Q: What surface does this nanobody cover on its target, an FHA domain-containing protein from Geodermatophilaceae?

The target sequence is: MDQLTGVLVRGRRPPLGLVVLDTGSTFVLDDDYLLGRDPENDPEVREGRLRPLRLDDNSGTMSRAHLEIRLQGWDVAVVDRGSANGTYVAAPGQQGWSAVVPQQPFVLGAGTQVGIGRRTFTFESPHGRL

The starting nanobody is: QVQLVESGGGVVQAGGSLRLSCAASGSIGRILTMAWYRQAPGNVRRLVAAINAAYGYPNYEDSVRGRFTISRDNAENTVSLQMNSLKPEDTAIYYCNVLLLRGSTFELGDSWGQGTQVTVSS

Folding the sequences together gives this model.
């Protein structure tokens, strides 16, 4: 089961958008997150710098700590943590999928799909600013 | 359909070296990752090393880091595992794995080799 672990109160800051999972579930982007198969034991999570968002992946193709989502001013960026299988993006209308460079921020545009392991999500923004 | 053929397994003394090779053929599609897994008797299959196809970024299980090196040859769709300073606990069946992106949607599939035995004697 996909799970936003440790979050009891919404809206620490005005949200920059939504993560829409391939399952149809949604999560508000109001903080920095670490996505993965088992992100809770990561030092950045234990020290409170990233909120964990665990995505269910029985196949193990997603890394335990796969992808950060960072709020950088008004931008939403993803950072691949050196994952075994990589992180892939497709902008709206894009043919195919592009690999992101590990450990470098990649700014998401509205409607961008992101693939990690066997899971995907779409970044949605209220005004399509990006 | 992707077919994987492993080679290079065998029997070696502790401290020795082996090089495993895996060639991918058939309807390859887009390869995301090439990897080696191993399974010792009575245990689950576990990742040993993986290499990302786009950037060649390797990942290793902690117990093999510094001893094993994964590499790939894109021209021949071949992944290799150089295994140095082998220990008896490295004894296992080693399996080649390829993770594929199928079509234009983000749909992943696996292909596995038949396995090659590595036996490290003391």

A: It covers a patch of loops and neighbouring strands, including the target's G82 to G86 loop, the aromatics Y88 and W97, and the basic R118. All structures and outcomes here are computed predictions, not measurements, and real binding may differ. Numbering runs sequentially along each chain, without an antibody scheme.

Q: The first step combines the binder swaps L32→I, N59→D and L108→N. What happens?

A: L32 rests on target Y88 and N59 on target A84, while L108 lies against target G117 and R118, its backbone hydrogen-bonding to the arginine. The modelled interaction gets weaker, so the starting design remains the incumbent, the best so far. No reliable pose emerges, and no single swap can be blamed.

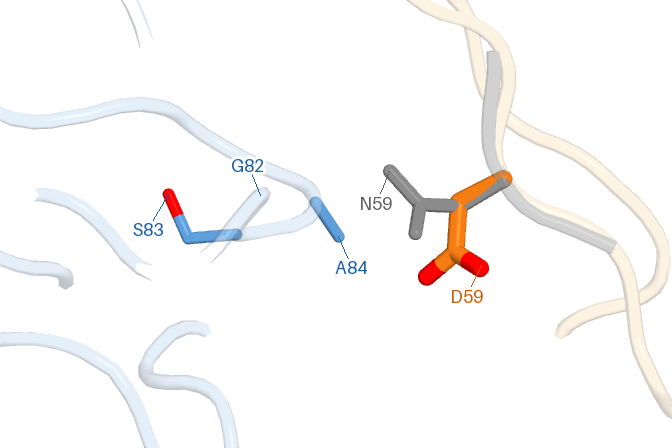
N59→D near target G82, S83 and A84, overlaid on the earlier pose, with the old side chain gray, the new one orange and target residues blue. Here and below, any dashes link polar atoms that lie close in one sampled model; the text goes by what most predictions agree on, which may be fewer bonds.

Q: What about T33→H in CDR1?

A: T33 sits against target N85 and hydrogen-bonds to it. Histidine weakens the modelled interaction. The pose is uncertain, but the ring may be too bulky to replace that small hydroxyl-bearing side chain.

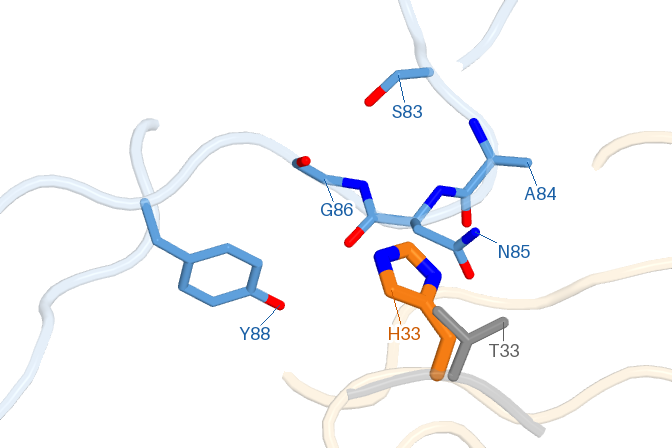
T33→H overlaid on the earlier pose, near target A84, N85 and Y88.

Q: And F106→R in CDR3?

A: F106 nestles among target Y88, W97, G115 and T120. The predicted interaction comes out weaker. There is no dependable pose, though a flexible, charged chain plausibly suits this aromatic patch less well than a ring.

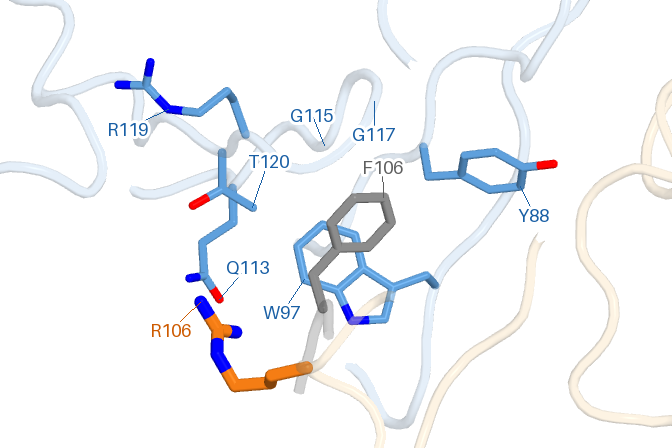
F106→R overlaid on the earlier pose, among target Y88, W97, G115 and T120.

Q: What does G109→E do?

A: G109 only grazes target R118. The modelled interaction gets stronger, and E109 joins the incumbent. Glutamate also just grazes the arginine, so contacts don't explain the gain; longer-range charge attraction might.

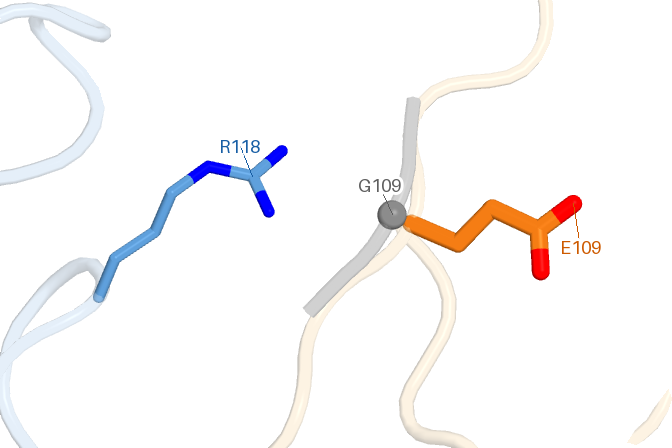
G109→E beside target R118.

Q: How does F106→L fare?

A: The ring still lies against target Y88, W97, G115 and T120. With leucine, the modelled interaction is much weaker, and the binder cannot be placed with confidence. Since arginine also loses ground, the site probably favors a broad, flat ring over hydrophobicity alone.

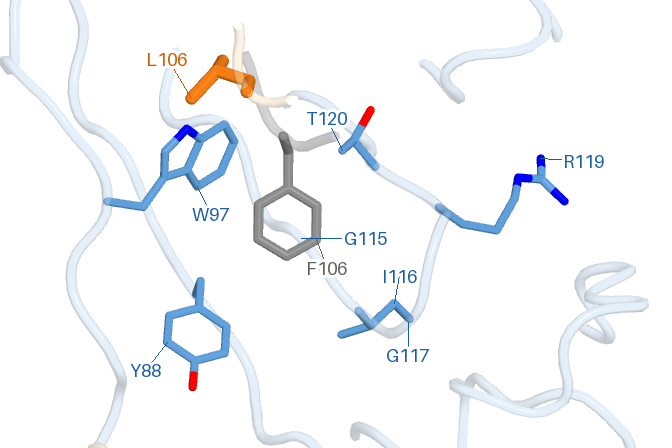
F106→L overlaid on the earlier pose, among target Y88, W97, G115 and T120.

Q: What comes of N52→Q in CDR2?

A: N52 hydrogen-bonds to target Y88 in the starting design, but in the incumbent it merely brushes target A84, N85, G86 and Y88. The modelled interaction becomes much stronger, and the swap is kept. Q52 hydrogen-bonds to the backbone of target S83 and settles against N85 and G86. Its extra methylene likely brings the amide within reach of that loop.

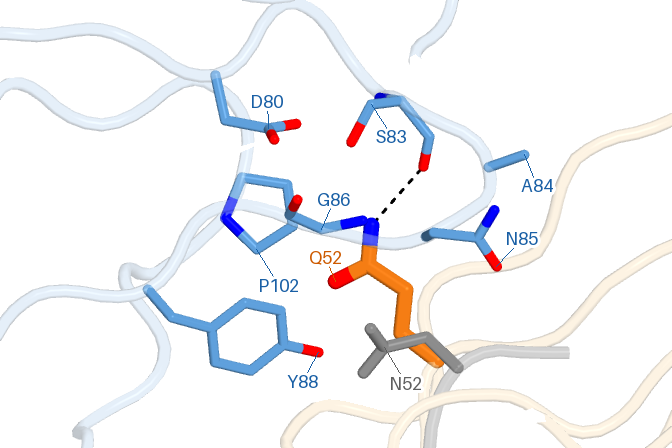
N52→Q with target S83, N85, G86 and Y88.

Q: And T105→E?

A: T105 makes only glancing contact with target W97. Predicted strength is about unchanged, so the incumbent stays. Glutamate is just as peripheral, which may be why it matters little.

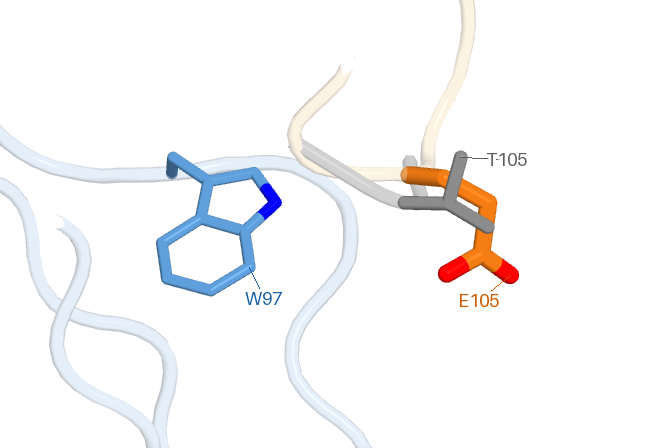
T105→E beside target W97.

Q: What happens with A50→M?

A: A50 lightly touches target A84. This step leaves the modelled interaction much weaker. Methionine does press against A84, but binder N59 loses its contact there and its hydrogen bond to the target's G82 backbone, and binder Y57 loses its bond to target Q103. The added bulk seems to displace its neighbours.

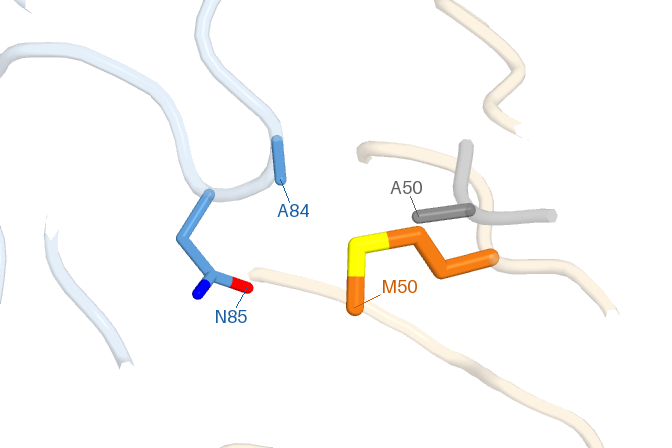
A50→M near target A84 and N85.

Q: How about I28→T?

A: I28 has no consistent contact with the target. The modelled interaction holds roughly level, and the swap is not kept. Threonine makes no lasting contact either, suggesting that this position lies outside the interface.

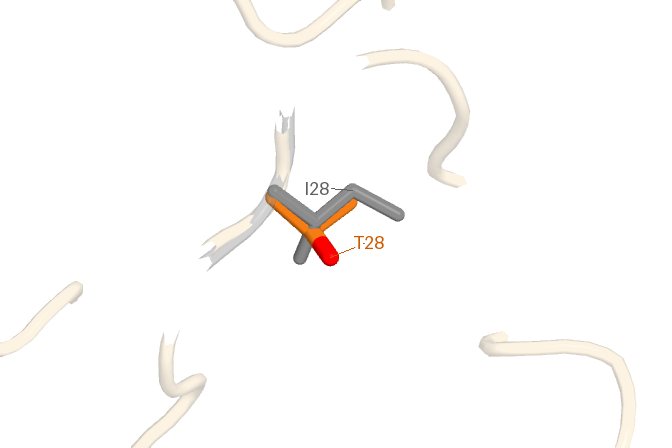
I28→T, with no target residue near enough to draw.

Q: What does L99→I do?

A: Binder L99 leans on target T61 and N85. The modelled interaction weakens. Isoleucine only skims both, probably because branching nearer the backbone puts the same bulk in a less useful place.

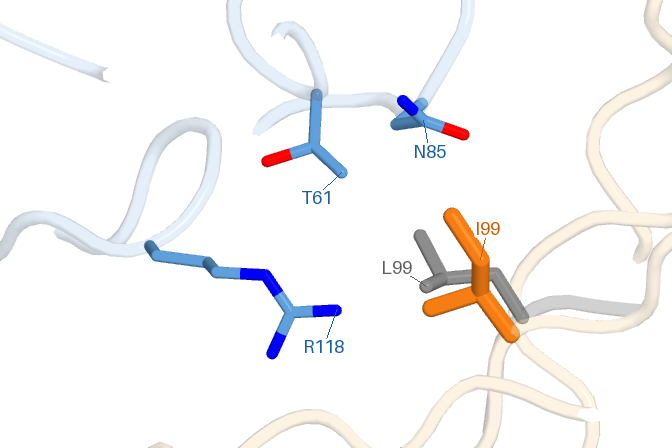
L99→I near target T61, N85 and R118.

Q: And L32→N?

A: L32 lies against target Y88. A much weaker modelled interaction follows. Asparagine keeps that contact and adds a hydrogen bond to Y88, while binder L101 shifts from target W97 to Y88. The new bond may not repay the cost of burying a polar amide and disturbing the packing on W97.

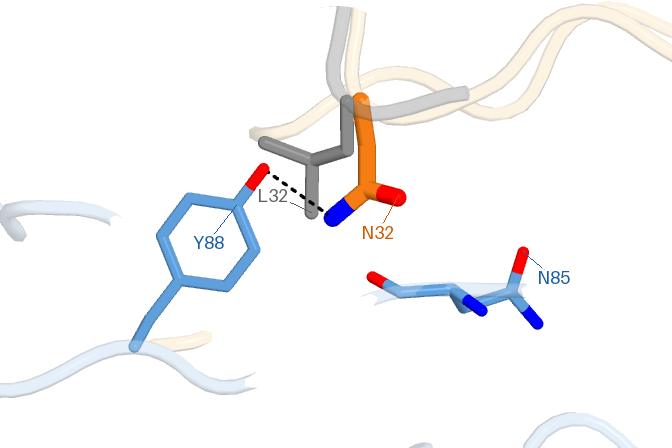
L32→N near target N85 and Y88.

Q: What about L99→A, L101→V and D110→Q together?

A: Binder L99 contacts target T61 and N85, L101 rests on target W97, and D110 forms a salt bridge with target R118. The modelled interaction gets much weaker. In the binder, A99 scarcely reaches N85, V101 has no stable contact, and Q110 trades the salt bridge for packing against T61. Elsewhere, binder T33 hydrogen-bonds to the target's A84 backbone, binder A50 meets A84, and binder L108 meets T61. These gains apparently fall short of the losses, though each swap's share is unknown.

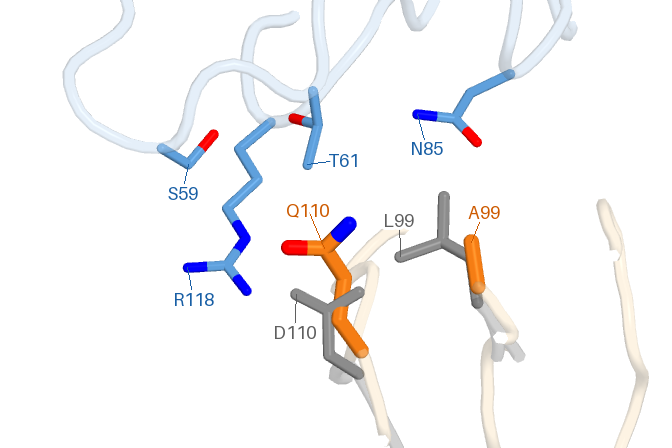
D110→Q and L99→A near target T61, N85 and R118.

Q: How does L108→W turn out?

A: In the incumbent, L108 lies along target R118 and hydrogen-bonds to it through its own backbone. Tryptophan greatly weakens the predicted interaction. It spreads over target T61, N85, G117 and R118 and bonds to the G117 backbone, but the bond to R118 is gone. Accommodating the large ring may strain CDR3.

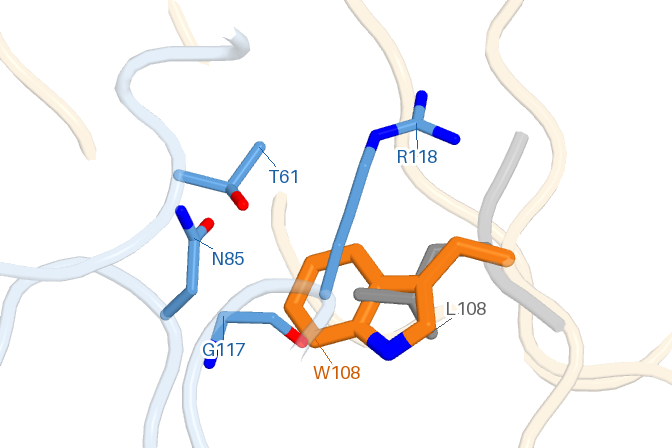
L108→W among target T61, N85, G117 and R118.

Q: What follows from combining A53→V, G56→D and T105→E?

A: Neither A53 nor G56 steadily touches the target, and T105 just brushes target W97. The modelled interaction grows stronger, and all three swaps enter the incumbent. Their contacts stay as they were and offer no explanation. T105→E alone makes little difference, which hints at the CDR2 swaps or a combined effect.

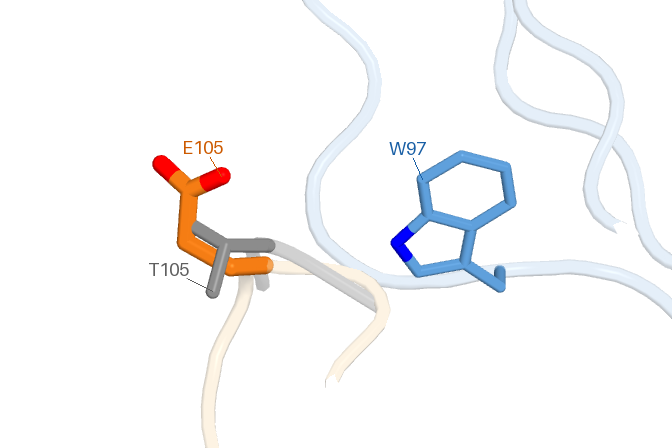
T105→E next to target W97.

Q: And L108→F?

A: L108 still has its packing and backbone hydrogen bond with target R118. The modelled interaction turns much weaker. Phenylalanine retains both and also touches target G117, so the contacts don't account for the drop. Taken with tryptophan, it suggests that aromatic bulk fits poorly here even when the hydrogen bond survives.

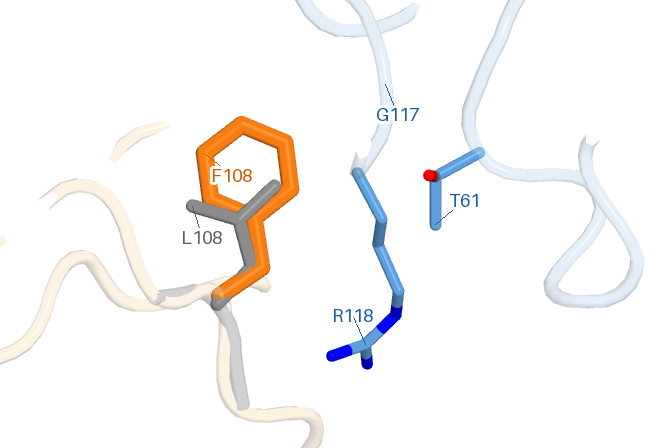
L108→F near target T61, G117 and R118.

Q: Which design comes out best overall?

A: The incumbent carrying N52→Q, A53→V, G56→D, T105→E and G109→E. Its modelled interaction is much stronger than the starting design's, and its interface is confidently predicted.

Its sequence is: QVQLVESGGGVVQAGGSLRLSCAASGSIGRILTMAWYRQAPGNVRRLVAAIQVAYDYPNYEDSVRGRFTISRDNAENTVSLQMNSLKPEDTAIYYCNVLLLRGSEFELEDSWGQGTQVTVSS

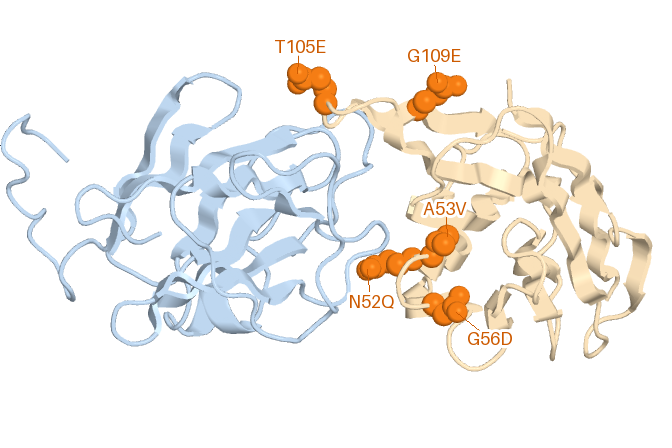
The whole final complex, with the target pale blue, the binder pale orange and side chains that differ from the start as orange spheres.

Q: So what does this target want from a binder?

A: Around target Y88 and W97, the predictions favor nonpolar cover: an aromatic ring at binder position 106 and leucines at 32 and 101, alongside hydrogen bonds to W97 from binder R30 and S104. Binder Y55 and Y57, neither of them varied, cover the target stretch from A99 to Q103.

Along the target's G82 to G86 loop, they favor polar side chains of suitable reach, especially binder Q52, with T33 and N59 also supplying hydrogen bonds. Binder position 50 does better small, and 99 as leucine. Near target R118, they favor leucine at binder 108 and acidic residues at 109 and 110, although D110 is never changed alone.

The predictions argue against bulk at binder 33 or 50, aromatics at 108, a polar amide at 32 and losing the ring at 106. Extra contacts alone are a poor guide, since several swaps add them and still weaken the modelled interaction.